Designing a nanobody against the pyocin activator protein PrtN

The site on PrtN from Alteromonadaceae poses a mixed chemical problem. Its largely helical surface sets leucine, alanine and methionine among lysine, arginine and glutamate, so a binder must cover nonpolar patches while accommodating the charges beside them.

Target sequence: MNSTTLSLLAQFGSAIIPFTDVVEKYIEVSYDTAIKQVKAGDIELNIFRLGNRQSSPYLVHVDDLSALLEKKRKNAMESLKECARELASARGKR

Starting nanobody: QVQLQESGGGLVQAGESLRLSCAASGGNLNDYALGWFRQAPGKEREFVASINWSIGLTYAMDFVKGRFTISRDNSKNTLYLQMNSLKPEDTAVYYCAAGEIRTSSRGRERESYWGQGTQVTVSS

All structures and binding effects here are computed, not measured. Numbering is sequential along each chain rather than by an antibody scheme. Each mutant is built from and compared with the reference, the best design so far. Substitutions are always in the nanobody, whose binding loops are CDR1, CDR2 and CDR3.

Problem: In CDR2, Asn52 hydrogen-bonds to the backbone of target Lys72 and touches Ala76, while binder Ile55 rests on target Tyr26, Leu69 and Lys72. Is aspartate in place of Asn52, with threonine in place of Ile55, harmful or helpful?

Solution: Harmful, the prediction says. No reliable binding arrangement emerges. Losing either a hydrogen-bond donor or nonpolar surface could be responsible.

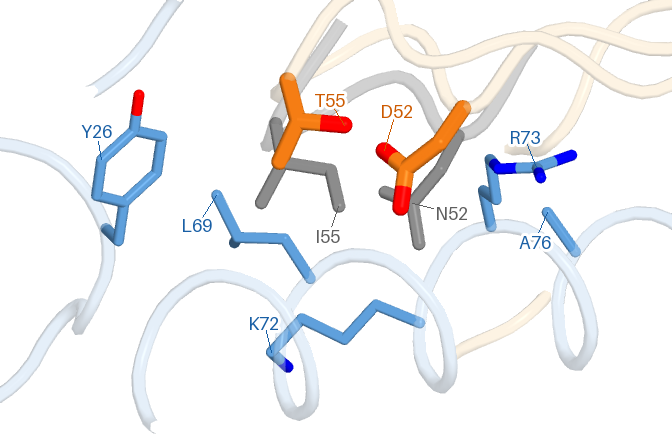
Aspartate in place of Asn52 and threonine in place of Ile55, with old side chains gray, new ones orange, and target residues including Tyr26, Lys72 and Ala76 blue. In every panel, a dashed line is a polar contact in that particular model; a bond that most other predictions lack is treated as absent in the text.

Problem: Tyr59 in CDR2 lies against target Met77. What does arginine in place of Tyr59 do to affinity?

Solution: It greatly reduces predicted affinity, leaving the nanobody's placement uncertain. A flexible cation probably covers methionine less well than an aromatic ring does.

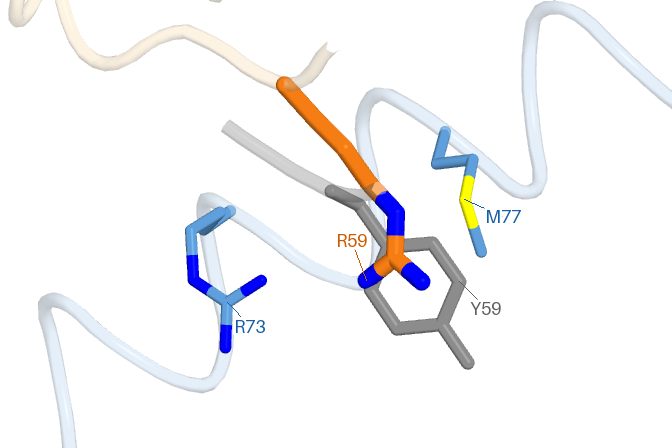
Arginine in place of Tyr59, beside target Arg73 and Met77.

Problem: Asn52 bonds to the backbone of target Lys72. Is aspartate in place of Asn52, alone, a gain-of-affinity substitution?

Solution: No, computed affinity falls sharply, and the new contacts are uncertain. Aspartate presumably cannot replace the amide as a donor to the backbone carbonyl. Why the earlier double mutant suffers less is unexplained.

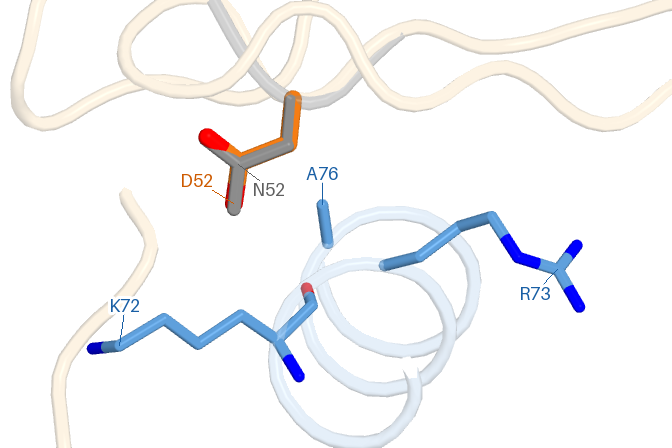
Aspartate in place of Asn52, overlaid on the reference pose near target Lys72, Arg73 and Ala76.

Problem: In CDR3, Arg102 grazes target Asn75 and Ser79. Binder Arg110 lies along target Ser79, Glu82 and Cys83, forming a salt bridge with the glutamate. Does serine in place of Arg102, with tyrosine in place of Arg110, leave binding unchanged?

Solution: No, predicted binding drops steeply, with no dependable pose. Tyrosine cannot keep the salt bridge, a plausible cost, though either substitution may contribute.

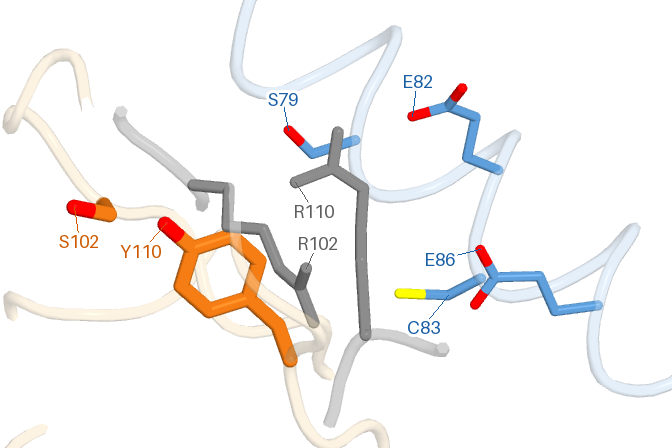
Serine in place of Arg102 and tyrosine in place of Arg110, overlaid on the reference pose near target Ser79, Glu82 and Cys83.

Problem: Asn52 touches target Ala76 as well as bonding to Lys72. Is isoleucine in place of Asn52 harmful or helpful?

Solution: Harmful, as modelled, and the complex is poorly defined. Nonpolar bulk apparently does not compensate for the hydrogen bond.

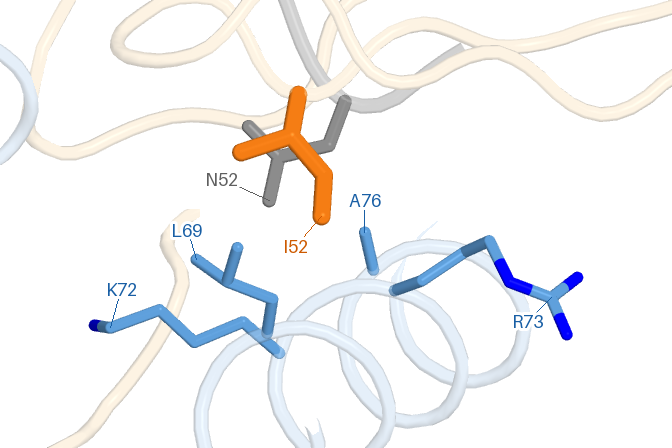
Isoleucine in place of Asn52, near target Leu69, Lys72 and Ala76.

Problem: At that same contact with target Lys72 and Ala76, what does glutamate in place of Asn52 do to affinity?

Solution: It reduces expected affinity and gives no settled pose. Like aspartate and isoleucine, glutamate lacks a side-chain donor, suggesting a shared cause.

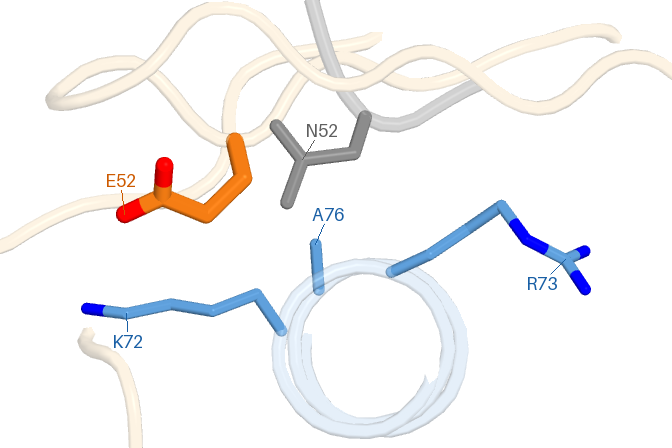
Glutamate in place of Asn52, near target Lys72, Arg73 and Ala76.

Problem: Ile101 in CDR3 sits against target Ala76. Is tryptophan in place of Ile101 a gain-of-affinity substitution?

Solution: No, predicted affinity is much lower. The new contacts are unclear, but the large indole may not fit so close to the helix.

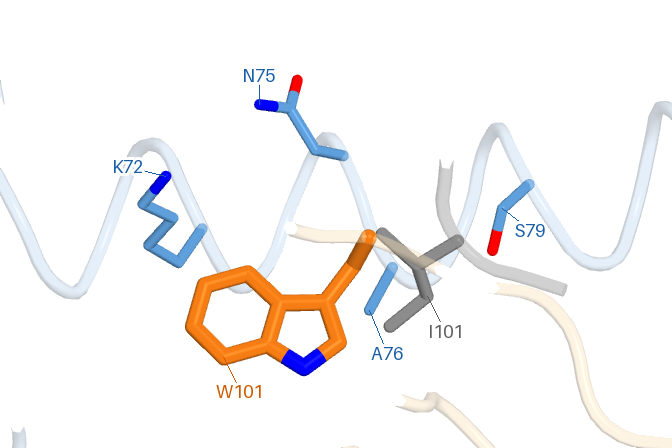
Tryptophan in place of Ile101, near target Asn75, Ala76 and Ser79.

Problem: Ile55 meets target Tyr26, Leu69 and Lys72. Does tyrosine in place of Ile55 leave binding unchanged?

Solution: No, predicted binding goes up, and this mutant becomes the reference. Tyr55 keeps the same partners, perhaps covering them more fully with its ring. Binder Tyr59 gains contact with target Arg73, while hydrogen bonds disappear between binder Asn30 and target Glu28 and between the binder's Thr58 backbone and target Arg73.

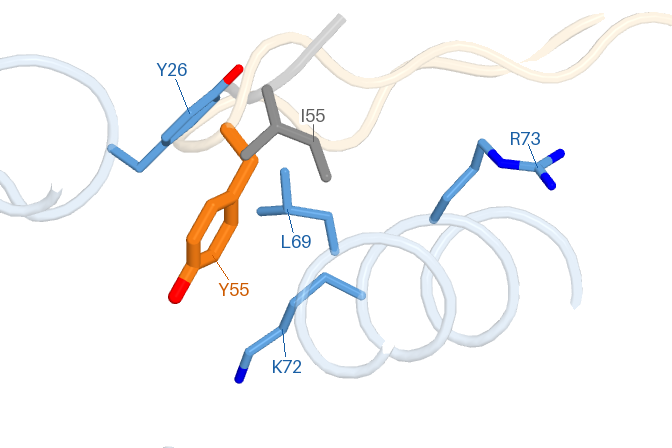
Tyrosine in place of Ile55, beside target Tyr26, Leu69 and Lys72.

Problem: Tyr55 now covers target Tyr26, Leu69 and Lys72. Is lysine in place of Tyr55 harmful or helpful?

Solution: Very harmful, by prediction, and no clear pose remains. A positive charge probably suits neither the nonpolar patch nor the target's lysine.

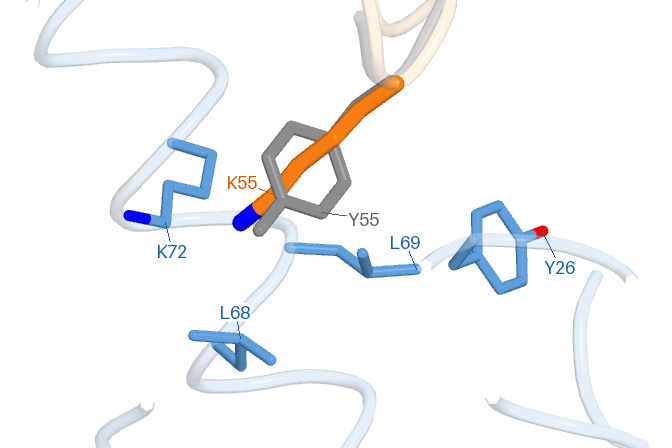
Lysine in place of Tyr55, overlaid on the reference pose near target Tyr26, Leu69 and Lys72.

Problem: Leu57 in CDR2 contacts target Leu69 and Arg73, and Gly99 in CDR3 skims target Leu80 and Cys83. What does methionine in place of both Leu57 and Gly99 do to affinity?

Solution: It cuts computed affinity severely, with no trustworthy arrangement. Either longer side chain might crowd the interface.

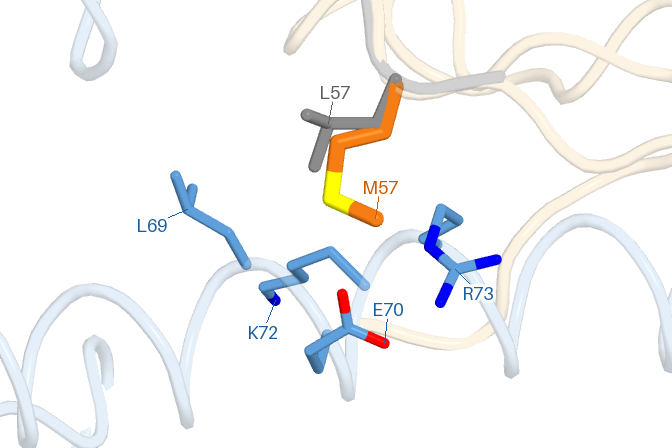
Methionine in place of Leu57, overlaid on the reference pose near target Leu69 and Arg73.

Problem: Asn52 still bonds to target Lys72, while Thr58 in CDR2 brushes target Arg73. Does aspartate in place of Asn52, with methionine in place of Thr58, bring a gain in affinity?

Solution: No, it brings a large predicted loss and an unresolved pose. Aspartate alone is damaging in the starting design and may suffice here. Methionine's effect is unknown.

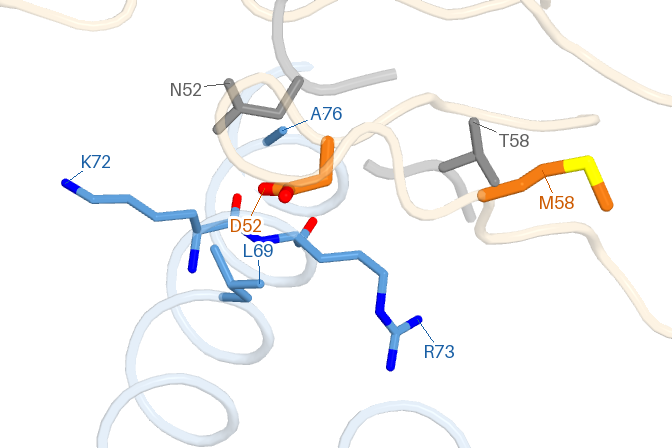
Aspartate in place of Asn52 and methionine in place of Thr58, overlaid on the reference pose near target Lys72 and Arg73.

Problem: Gly35 in CDR1 lightly touches target Leu80, and binder Tyr59 leans on target Arg73 and Met77. Does aspartate in place of Gly35, with tryptophan in place of Tyr59, leave binding unchanged?

Solution: No, modelled binding is far weaker, and the geometry is uncertain. A charge buried beside leucine, an oversized ring, or both could explain it.

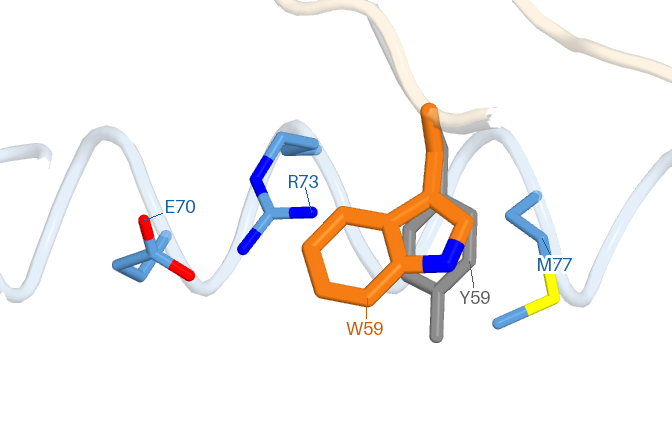
Tryptophan in place of Tyr59, overlaid on the reference pose near target Arg73 and Met77.

Problem: Asp31 in CDR1 has no consistent target partner, while binder Leu57 contacts target Leu69 and Arg73. Is arginine in place of Asp31, with valine in place of Leu57, harmful or helpful?

Solution: Very helpful, the prediction says, and both pass into the new reference. Arg31 also lacks a lasting contact, while Val57 keeps leucine's partners and adds target Lys72. In the binder framework, Phe47 gains target Leu80, and Asn74 hydrogen-bonds to target Glu28. Binder Asn52 shifts its packing from target Ala76 to Lys72, and binder Arg102 loses a backbone hydrogen bond to target Asn75. The shorter valine may let CDR2 settle closer, but the charge reversal could also matter.

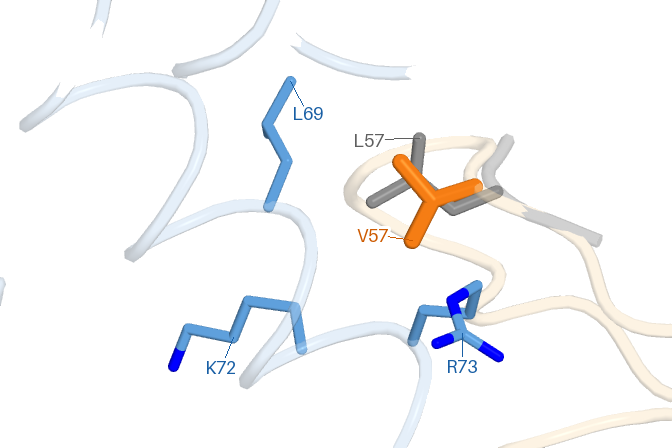
Valine in place of Leu57, beside target Leu69, Lys72 and Arg73.

Problem: Tyr55 now rests on target Leu68 and Lys72, and Glu109 in CDR3 has no regular contact. What does arginine in place of Tyr55, with tryptophan in place of Glu109, do to affinity?

Solution: It lowers predicted affinity greatly, without a convincing pose. As with lysine, positive charge at position 55 may be unwelcome, although tryptophan could share the blame.

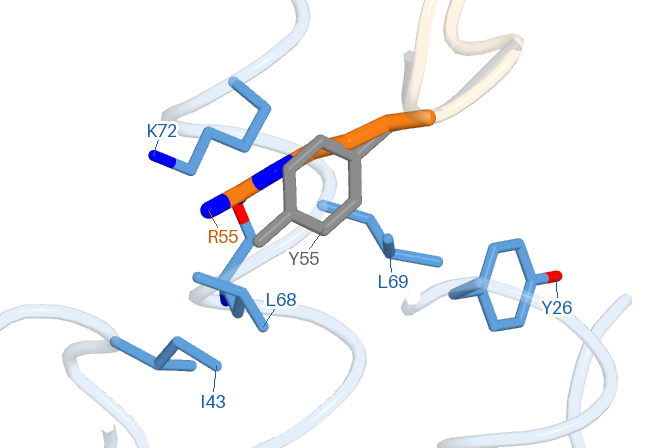
Arginine in place of Tyr55, overlaid on the reference pose near target Tyr26, Leu68 and Lys72.

Problem: Ser50 in CDR2 just reaches target Ala76, Met77 and Leu80, while binder Tyr55 covers target Leu68 and Lys72. Does leucine in place of Ser50, with aspartate in place of Tyr55, bring a gain in affinity?

Solution: No, computed affinity drops heavily. The nanobody sits differently, with Leu50 against target Leu80, Cys83 and Ala84, and binder Asp55 only grazing target Ala76. Added bulk and the missing ring may both encourage the move.

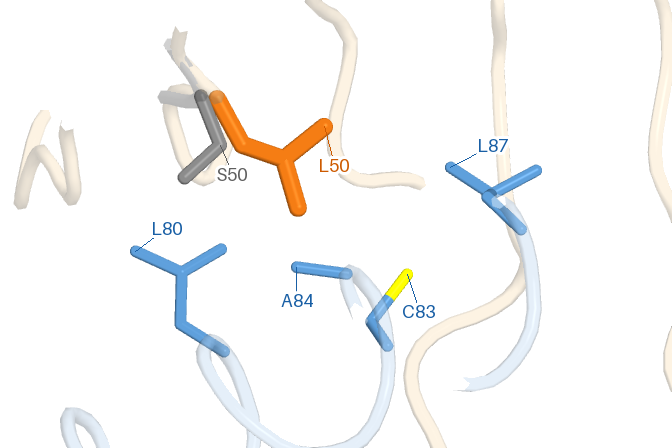
Leucine in place of Ser50, with the reference overlaid on the new pose near target Leu80, Cys83 and Ala84.

Problem: Tyr55 contacts target Leu68 and Lys72. Binder Arg110 now hydrogen-bonds to target Ser79 and also lies against Glu82 and Cys83. Does proline in place of Tyr55, with isoleucine in place of Arg110, leave binding unchanged?

Solution: No, expected binding falls a long way, and placement is doubtful. Proline may distort CDR2, and isoleucine cannot supply arginine's polar contacts.

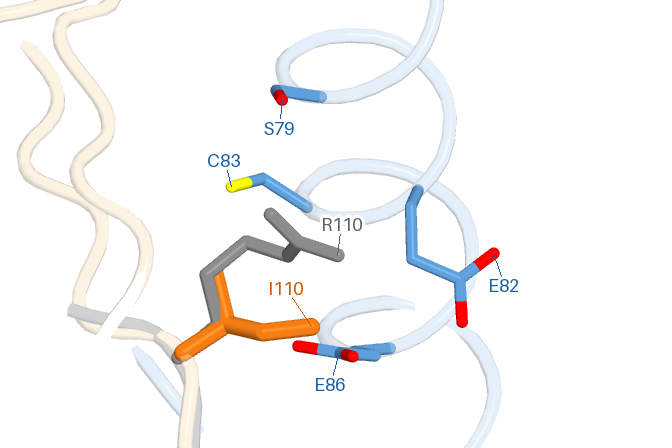
Isoleucine in place of Arg110, overlaid on the reference pose near target Ser79, Glu82 and Cys83.

Problem: Glu100 in CDR3 skims target Ser79 and Cys83, while binder Tyr55 meets target Leu68 and Lys72. Is lysine in place of Glu100, with isoleucine in place of Tyr55, harmful or helpful?

Solution: Very harmful, as computed, with no reliable contacts to inspect. Undoing the favorable tyrosine substitution probably costs something, but the charge reversal may too.

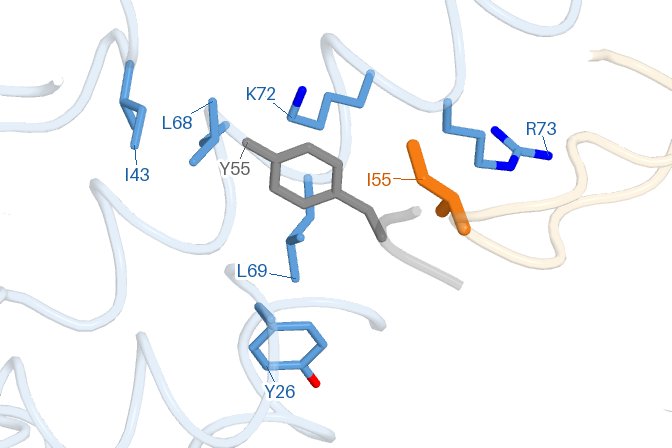
Isoleucine in place of Tyr55, near target Tyr26, Leu68 and Lys72.

The best design carries arginine in place of Asp31, tyrosine in place of Ile55 and valine in place of Leu57. It is predicted to bind far better than the start, with moderate confidence in the interface.

Final sequence: QVQLQESGGGLVQAGESLRLSCAASGGNLNRYALGWFRQAPGKEREFVASINWSYGVTYAMDFVKGRFTISRDNSKNTLYLQMNSLKPEDTAVYYCAAGEIRTSSRGRERESYWGQGTQVTVSS

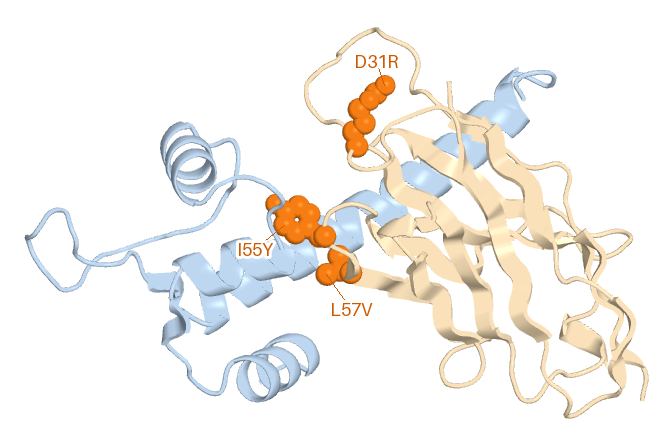
The final complex, with the target pale blue, the binder pale orange and the changed side chains as orange spheres.

The predictions favor nonpolar coverage of this helical surface, supported by selected hydrogen bonds. In CDR2, that means a donor amide at 52 for the backbone of target Lys72, tyrosine at 55 against target Leu68 and Lys72, and tyrosine at 59 over target Arg73 and Met77. Compact valine at 57 is favored too, though only tested alongside binder Arg31.

In CDR3, the predictions favor keeping the modestly sized Ile101 on target Ala76 and the long, polar Arg110 beside target Ser79 and Glu82. The framework aromatics Phe37, Phe47 and Trp114, never varied, cover the target from Met77 to Leu87. The substitutions to avoid appear to be those that remove the donor at 52, put charge at 55 or 59, or add a large ring at 101. Larger side chains at binder positions 35, 50 and 99 also look risky, though that evidence comes only from double mutants.